# A nanobody against an Actinomycetota histidine kinase

The site on this histidine kinase from an Actinomycetota bacterium poses a problem of mixed chemistry. Aspartates and arginines lie among small hydrophobic surfaces, spread over helices and a loop, so a binder has to cover the nonpolar parts without stranding the charges. Every structure here, and every gain or loss in binding, is computed rather than measured.

Target sequence: MLVEPTEPRERIVLECTRVCDRLRTLNSSRLATIADDTHDIAQRILLLDLRLEGRPVRDLPRLGDEVLEAQLRVVVADLLAVAGPNDDAVLAEAADALTDLRKSLP

Starting nanobody: DVQLVESGGGSVQAGGSLRLSCAASGRTSGIRYMAWFRQAPGKEREFVVAIHRKFGFTSYADSVKGRFTISVDNAKDTVYLQMNSLKPEDTAVYYCAATNSPSTYEEDMQYWGLGTQVTVSS

The two are predicted to dock like this:
């Protein structure tokens, strides 16, 4: 039985799914306890994406807590879309960030 | 209230190394990022590096990538800046900064140290 993927793209997809599934199940009180951490991770993934695109740094808007799952999914999807075959180190960084967020979830 | 105290500045020859420290005290539990900025004579203060206290992500200015390394010791509320392969253009006052903001722009820094002088001679 395979345990965990080692390929960065597969890791990112798995960890993003785990985080988003858990975020969807949290009530507003519990979501609030992890909201800033979730935003910080999504902001980091946006910065990695912008770095690969050669675009200027920009802030991820801080909207309501209820949109954090969607924001995270978008920045992850964008990163996966722009990353090429030489970007495994950047992808591993994103995967590690998502793992750290997952381990912080209530 | 948070106080930041830098140390470790000094004079070195080009190619040399220095290690700066910044000790934070007071109500440090809310700090999300700690950062180093620097200001050379006659220039605007510029970003050098930031680190996320909880997750450890780092962002470096292009001019220092590969030469400078930031680290954090959360038990001591202290960040360190290891500066290797120093160049005369690294000469500046180095300021420690900290913020509870999600961004690390200079205007988002809430707390600042008084700075420590670094001088790199050719």
């Amino acid at each position: 039985m395979l345990v965990e993927p080692t390929e960065p793209r597969e890791r990112i997809v798995l960890e993003c799914t785990r985080v988003c599934d858990r975020l969807r199940t949290l009530n507003s009180s519990r979501l609030a306890t992890i909201a800033d951490d979730t935003h910080d991770i999504a902001q980091r993934i946006l910065l990695l994406d912008l770095r690969l695109e050669g675009r200027p740094v920009r802030d991820l808007p801080r909207l309501g807590d209820e949109v954090l799952e969607a924001q995270l999914r978008v920045v992850v999807a964008d990163l996966l879309a722009v990353a090429g075959p030489n970007d495994d180190a950047v992808l591993a960084e994103a995967a590690d960030a998502l793992t750290d967020l997952r381990k912080s979830l209530p | 209230d948070v106080q930041l105290v830098e140390s470790g500045g000094g004079s070195v020859q080009a190619g040399g190394s220095l290690r700066l420290s910044c000790a934070a005290s007071g109500r440090t539990s809310g700090i999300r990022y700690m950062a180093w900025f620097r200001q050379a004579p006659g220039k605007e203060r510029e970003f050098v590096v930031a680190i996320h206290r909880k997750f450890g992500f780092t962002s470096y200015a292009d001019s220092v990538k590969g030469r400078f390394t930031i680290s954090v010791d959360n038990a001591k509320d202290t960040v360190y800046l290891q500066m290797n392969s120093l160049k005369p253009e690294d000469t500046a006052v180095y300021y420690c900064a900290a913020t509870n903001s999600p961004s690390t722009y200079e205007e988002d820094m809430q707390y600042w140290g008084l700075g420590t002088q670094v001088t790199v001679s050719s």

Numbering is sequential along each chain and follows no antibody scheme. At the start, the binder's Arg32 (CDR1) and His52 and Lys54 (CDR2) engage target Asp36, Asp37 and Asp40. Also in CDR2, Phe55 and Phe57 cover target Ile41, while Thr58 and Ser59 hydrogen-bond to target Arg44. Each variant is made from the parent sequence, the best design so far, and all replacements are in the binder.

## Thr104Val and Met109Ile

Think of Thr104Val with Met109Ile as a large predicted upgrade to binding. Neither CDR3 position touches the target steadily, before or after. Elsewhere, binder Pro102 settles against target Gln43 and Asp59, and binder Arg32 gains contact with target Asp40 while losing a hydrogen bond to the Asp36 backbone. The hydrophobic, β-branched side chains may help shape CDR3, though neither can be credited alone. This variant becomes the parent sequence.

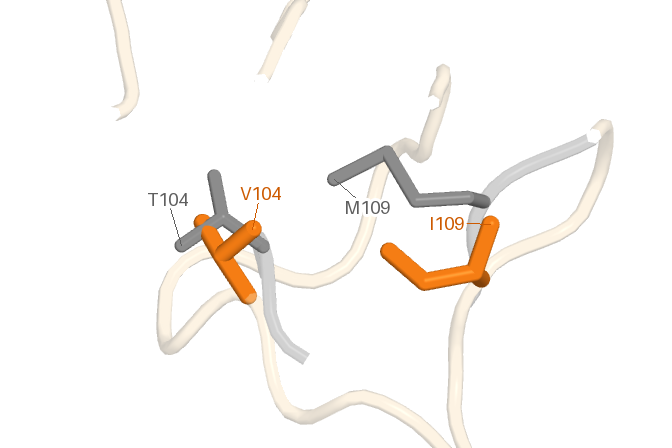
Thr104Val and Met109Ile, with old side chains gray and new ones orange; target residues, blue in the close-ups, are too distant to appear here. In every panel, a dashed line is a polar contact in that particular model; only those that persist from model to model count as bonds in the text.

## Arg32His and Tyr33Ile

Relative to the parent sequence, Arg32His with Tyr33Ile makes a much poorer predicted binder, with no reliable placement on the target. In the parent, these CDR1 residues both touch target Asp40, and Arg32 forms salt bridges with it and with Asp36. Histidine is shorter and mostly uncharged, so it probably cannot take over. The parent stays.

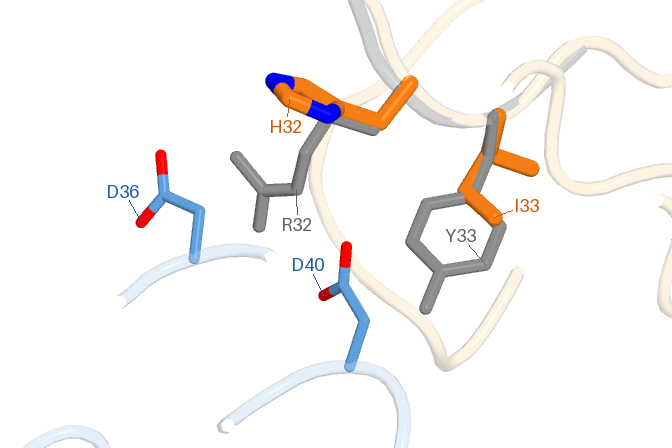
Arg32His and Tyr33Ile laid onto the parent's pose, beside target Asp36 and Asp40.

## Phe55Lys and Ser103Phe

Phe55Lys with Ser103Phe is worth a look because it sharply impairs predicted binding, leaving the pose uncertain. The parent's Phe55 lies against target Asp37, Ile41 and Asp100, and its Ser103, in CDR3, hydrogen-bonds to target Asp59. Lysine suits the acids in charge but offers no flat face, and phenylalanine has no hydroxyl. Either change could be responsible, and neither is kept.

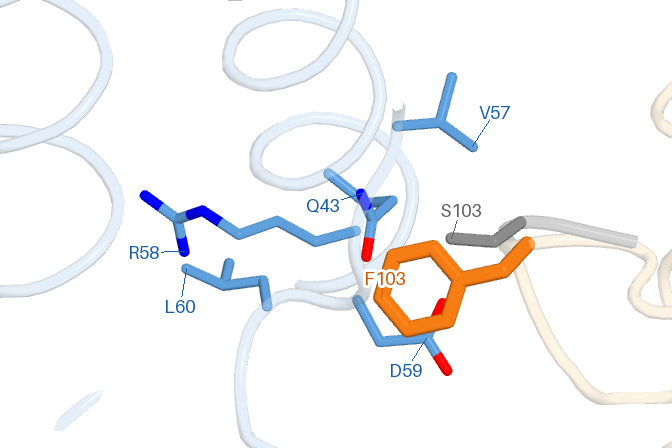
Ser103Phe laid onto the parent's pose, near target Gln43 and the loop from Val57 to Leu60.

## Tyr33Leu and Phe57Tyr

Count Tyr33Leu with Phe57Tyr as a large downgrade to modelled binding. No dependable pose emerges. The pair removes the ring that touches target Asp40 and adds a hydroxyl to the ring resting on target Ile41 and Arg44. Their effects cannot be separated here, and both are dropped.

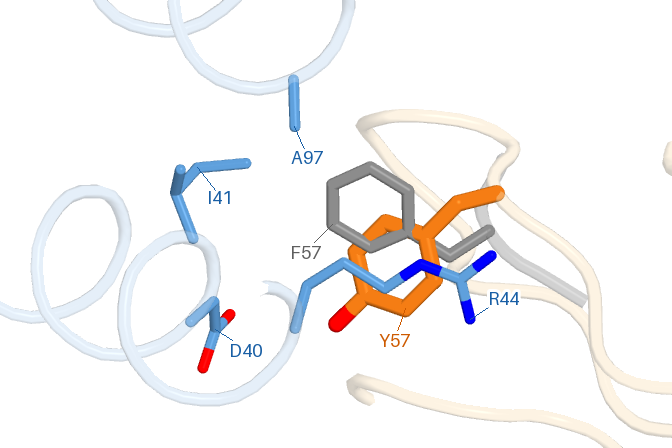
Phe57Tyr among target Asp40, Ile41, Arg44 and Ala97.

## Lys54Leu and Phe57Gly

Compared with the parent sequence, Lys54Leu with Phe57Gly is expected to bind far less well, and its position on the target is unresolved. Leucine cannot make the salt bridge from binder Lys54 to target Asp37, and glycine has no side chain to cover target Ile41 and Arg44. The parent is retained.

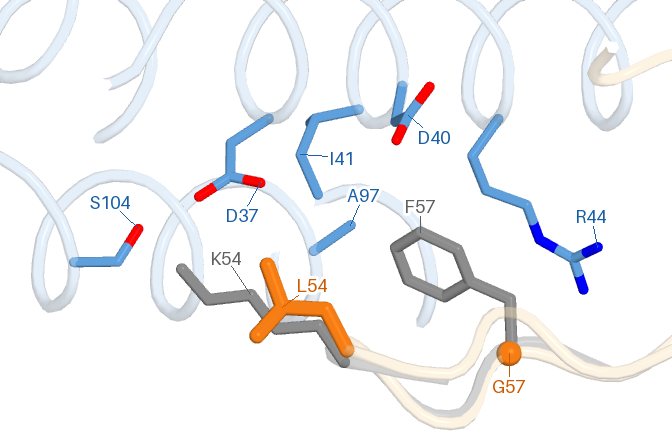
Lys54Leu and Phe57Gly laid onto the parent's pose, with target Asp37, Ile41 and Arg44.

## Pro102Phe

Pro102Phe is of interest because it greatly weakens predicted binding by itself. The parent's proline fits against target Gln43 and Asp59, whereas the variant finds no convincing pose. Phenylalanine is bulkier and lacks proline's backbone restraint, and either difference could unsettle CDR3. Proline stays.

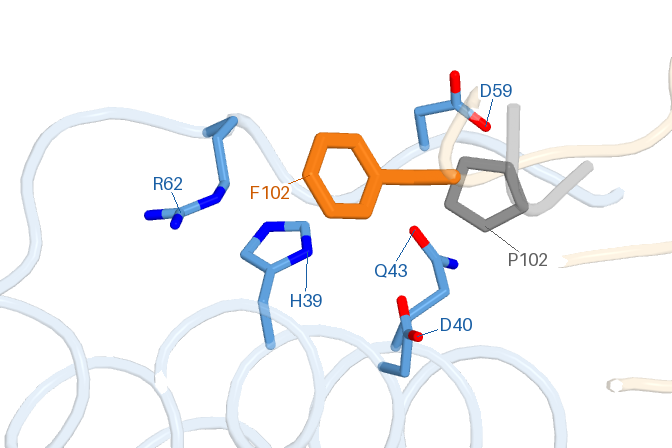
Pro102Phe laid onto the parent's pose, near target His39, Gln43, Asp59 and Arg62.

## Ser101Gly and Pro102Phe

Think of Ser101Gly with Pro102Phe as a large predicted downgrade. The complex can be modelled, but binder Phe102 lies against target Asp36, His39 and Arg62, away from the proline's partners. Gly101 loses the serine's hydrogen bond to target Asp59, binder Ser103 loses one to the same residue, and binder Arg32 has less contact with target Asp40. The ring's new contacts apparently do not repay these losses, and the parent stands.

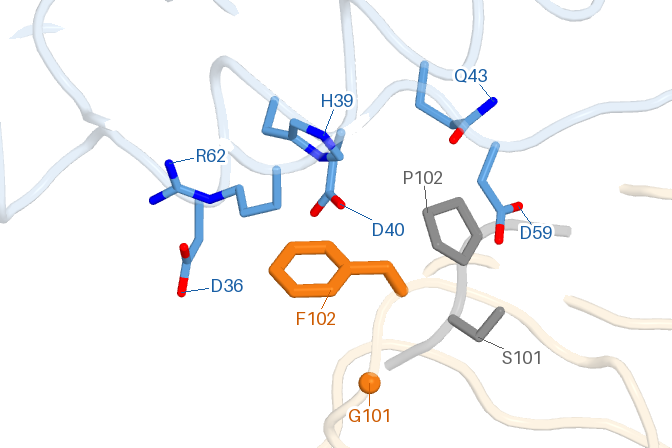
Ser101Gly and Pro102Phe, with target Asp36, His39, Gln43, Asp59 and Arg62.

## Phe55Trp

Relative to the parent sequence, Phe55Trp makes a better predicted binder. Tryptophan keeps the contacts with target Asp37, Ile41 and Asp100, and also reaches Asp40 and hydrogen-bonds to it. Indole plausibly suits this spot because it combines a broad nonpolar face with an NH donor. Binder Ser103 gains contact with target Arg58, while binder Arg32 gives up target Asp36 and some contact with Asp40, keeping the Asp40 salt bridge. This variant becomes the parent sequence.

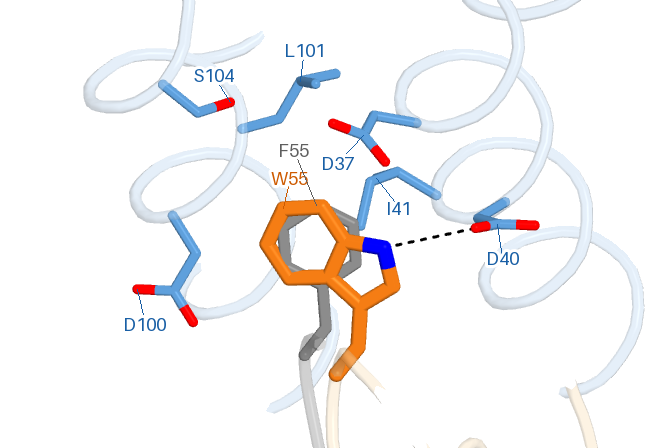
Phe55Trp among target Asp37, Asp40, Ile41 and Asp100.

## His52Phe and Trp55Phe

His52Phe with Trp55Phe deserves a look because it severely impairs computed binding, with no trustworthy pose. Both parent residues hydrogen-bond to target Asp40, which phenylalanine cannot do. The previous parent docks with Phe55 and differs from this variant only at position 52, which points to His52 as an important partner for the carboxylate. Neither replacement is kept.

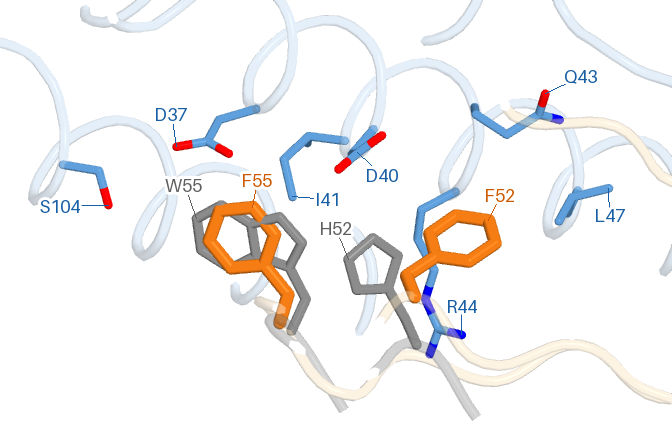
His52Phe and Trp55Phe, with target Asp37, Asp40, Ile41 and Arg44.

## Ser59His and Tyr105Asp

Regard Ser59His with Tyr105Asp as a downgrade to predicted binding. Binder His59 touches target Val57 but loses the serine's hydrogen bond to target Arg44. In CDR3, Tyr105 lies against that valine and hydrogen-bonds to its backbone, whereas the short aspartate makes no lasting contact. Binder Ser103 also loses contact with target Arg58 and hydrogen bonds to Asp59, suggesting a looser hold on the loop. The parent stays.

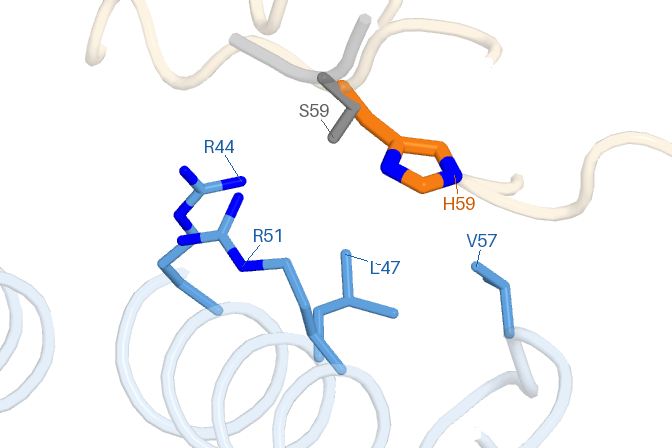
Ser59His near target Arg44, Leu47, Arg51 and Val57.

## His52Trp and Pro102Trp

Against the parent sequence, His52Trp with Pro102Trp gives a far poorer modelled binder that cannot be placed with confidence. Large rings replace the histidine bonded to target Asp40 and the proline beside target Gln43 and Asp59. Tryptophan can donate a hydrogen bond, but it may be too bulky at either position. Both are discarded.

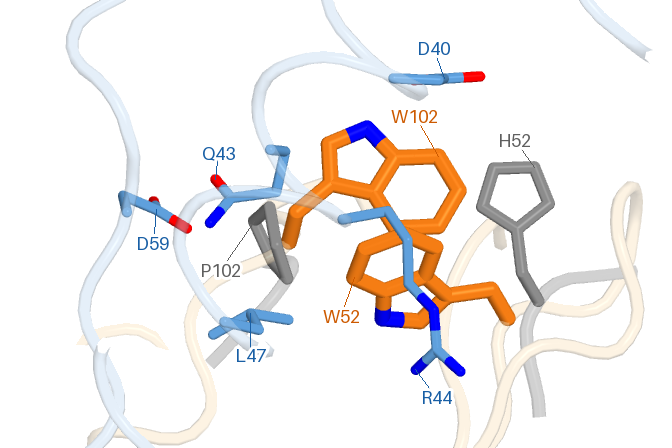
His52Trp and Pro102Trp, with target Asp40, Gln43, Arg44 and Asp59.

## Lys54His and Trp55Lys

Lys54His with Trp55Lys merits attention because it greatly reduces predicted binding and leaves the pose in doubt. The binder gives up the lysine paired with target Asp37 and the indole spanning target Asp37, Asp40, Ile41 and Asp100. Moving the positive charge along by one residue does not appear to compensate, so the parent is retained.

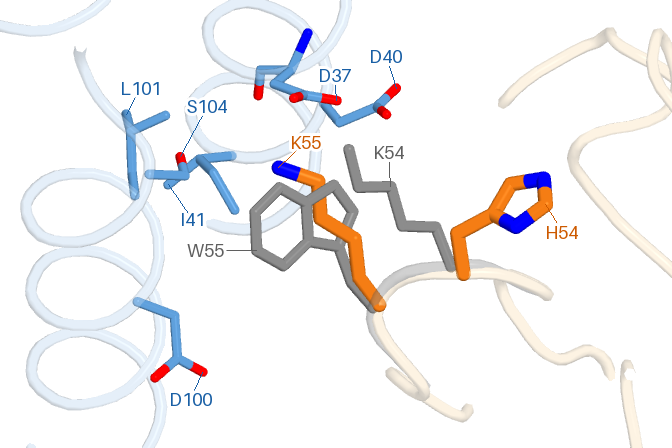
Lys54His and Trp55Lys laid onto the parent's pose, near target Asp37, Asp40, Ile41 and Asp100.

## Phe57Leu

Think of Phe57Leu as a large downgrade to expected binding. The parent's ring rests on target Ile41, Arg44 and Ala97, while the leucine variant has no reliable pose. Hydrophobicity alone seems insufficient, and this surface probably needs the ring's size and flatness. Phenylalanine stays.

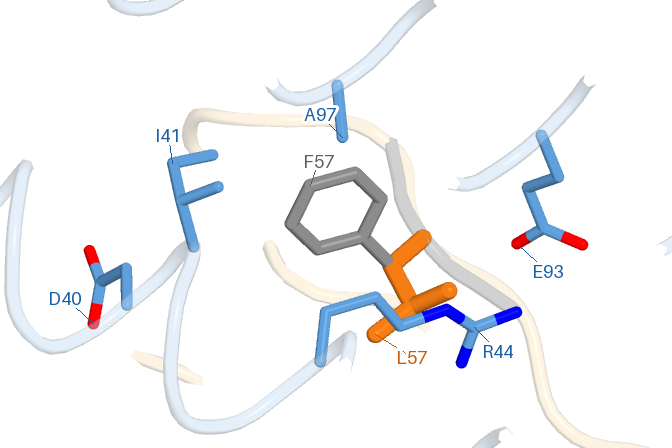
Phe57Leu laid onto the parent's pose, beside target Ile41, Arg44 and Ala97.

## Ser103Ala

Relative to the parent sequence, Ser103Ala makes a poorer predicted binder. The serine touches target Val57 and Arg58 and hydrogen-bonds with Asp59, using backbone and side-chain groups. Alanine keeps only the Val57 contact. The hydroxyl likely holds this part of CDR3 close enough for the other contacts to form, and serine is retained.

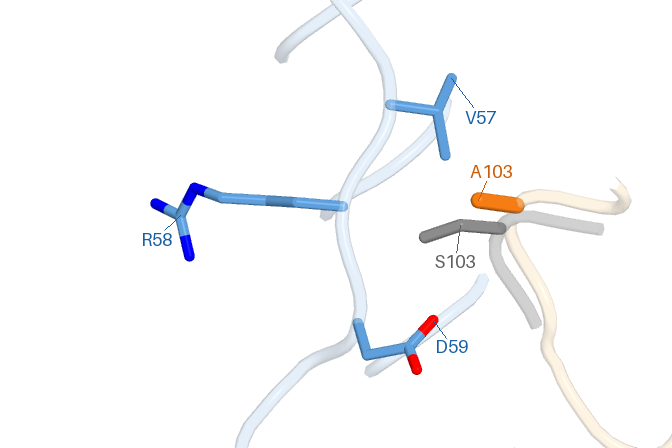
Ser103Ala beside target Val57, Arg58 and Asp59.

## Arg32Asn and Phe57Asp

Arg32Asn with Phe57Asp is worth examining because it strongly impairs modelled binding, with no settled pose. Asparagine cannot make the salt bridge to target Asp40. Aspartate could in principle pair with target Arg44, but it would put a charge beside the nonpolar Ile41 and Ala97. Neither replacement goes forward.

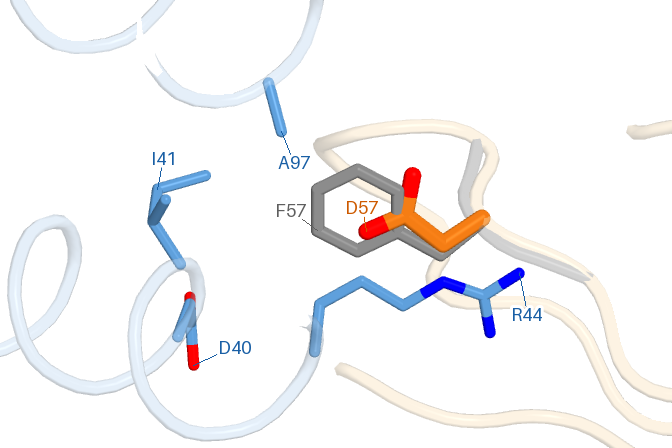
Phe57Asp laid onto the parent's pose, near target Asp40, Ile41, Arg44 and Ala97.

## Phe57Tyr

Count Phe57Tyr alone as a large predicted downgrade. The ring still meets target Ile41 and Arg44 but loses Ala97. Binder Thr58 loses its backbone hydrogen bond to target Arg44 and binder Ser103 leaves target Arg58, although binder Lys54 gains contact with target Asp37. The hydroxyl may fit poorly at the nonpolar end of this surface and shift CDR2. The parent stands.

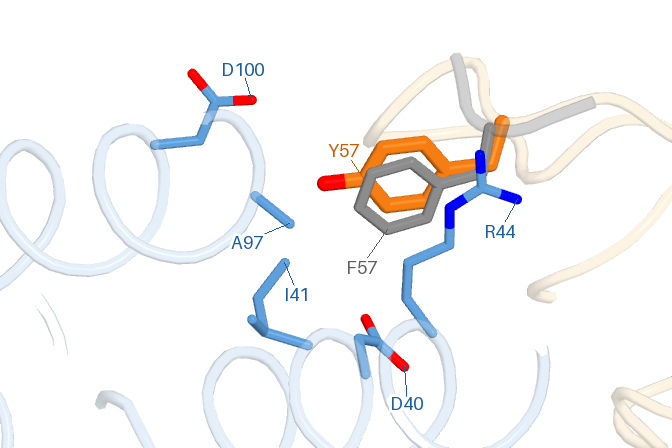
Phe57Tyr with target Ile41, Arg44, Ala97 and Asp100.

## Ser103Tyr

Compared with the parent sequence, Ser103Tyr makes a much poorer predicted binder. Tyrosine touches target Leu47 and Val57 but gives up Arg58 and the hydrogen bonds with Asp59. Binder Trp55 also lets go of target Asp40, despite added contacts from binder Arg32 to Asp40 and Lys54 to Asp37. Together with the alanine result, this suggests that the hydroxyl must sit on a short side chain. Serine stays.

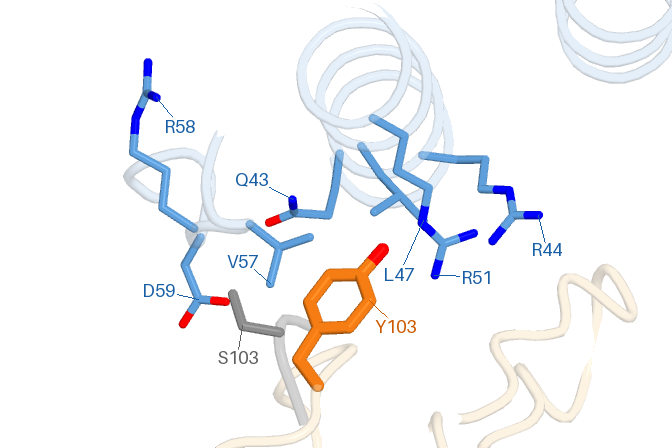
Ser103Tyr near target Leu47, Val57, Arg58 and Asp59.

## What the target wants from a binder

The best design carries Phe55Trp, Thr104Val and Met109Ile. It is predicted to bind far better than the starting nanobody, and its interface is modelled with confidence.

Final sequence: DVQLVESGGGSVQAGGSLRLSCAASGRTSGIRYMAWFRQAPGKEREFVVAIHRKWGFTSYADSVKGRFTISVDNAKDTVYLQMNSLKPEDTAVYYCAATNSPSVYEEDIQYWGLGTQVTVSS

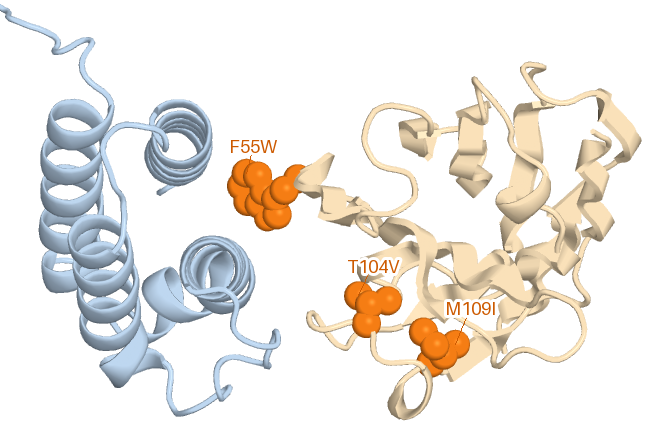
The final complex, with the target pale blue, the binder pale orange and the side chains that differ from the start as orange spheres.

At the acidic helix, the predictions favor binder Arg32 and Lys54 as positive partners for target Asp40 and Asp37, with His52 and Trp55 hydrogen-bonding to Asp40. The evidence for the two charges comes only from paired replacements. Over target Ile41, Arg44 and Ala97, they favor an unsubstituted phenyl ring at binder position 57, with binder Thr58 and Ser59 bonding to the arginine.

At the target loop from Val57 to Asp59, they favor a compact CDR3 run of Ser101, Pro102 and Ser103, supported by Tyr105. The binder's Val104 and Ile109 help as a pair without steady target contact.

The predictions argue against large rings at binder positions 52, 102 and 103, against lysine at 55, and against either shrinking Phe57 or adding a hydroxyl to it. Above all, they disfavor trading the hydrogen bonds to target Asp40, Arg44 and Asp59 for extra nonpolar contact.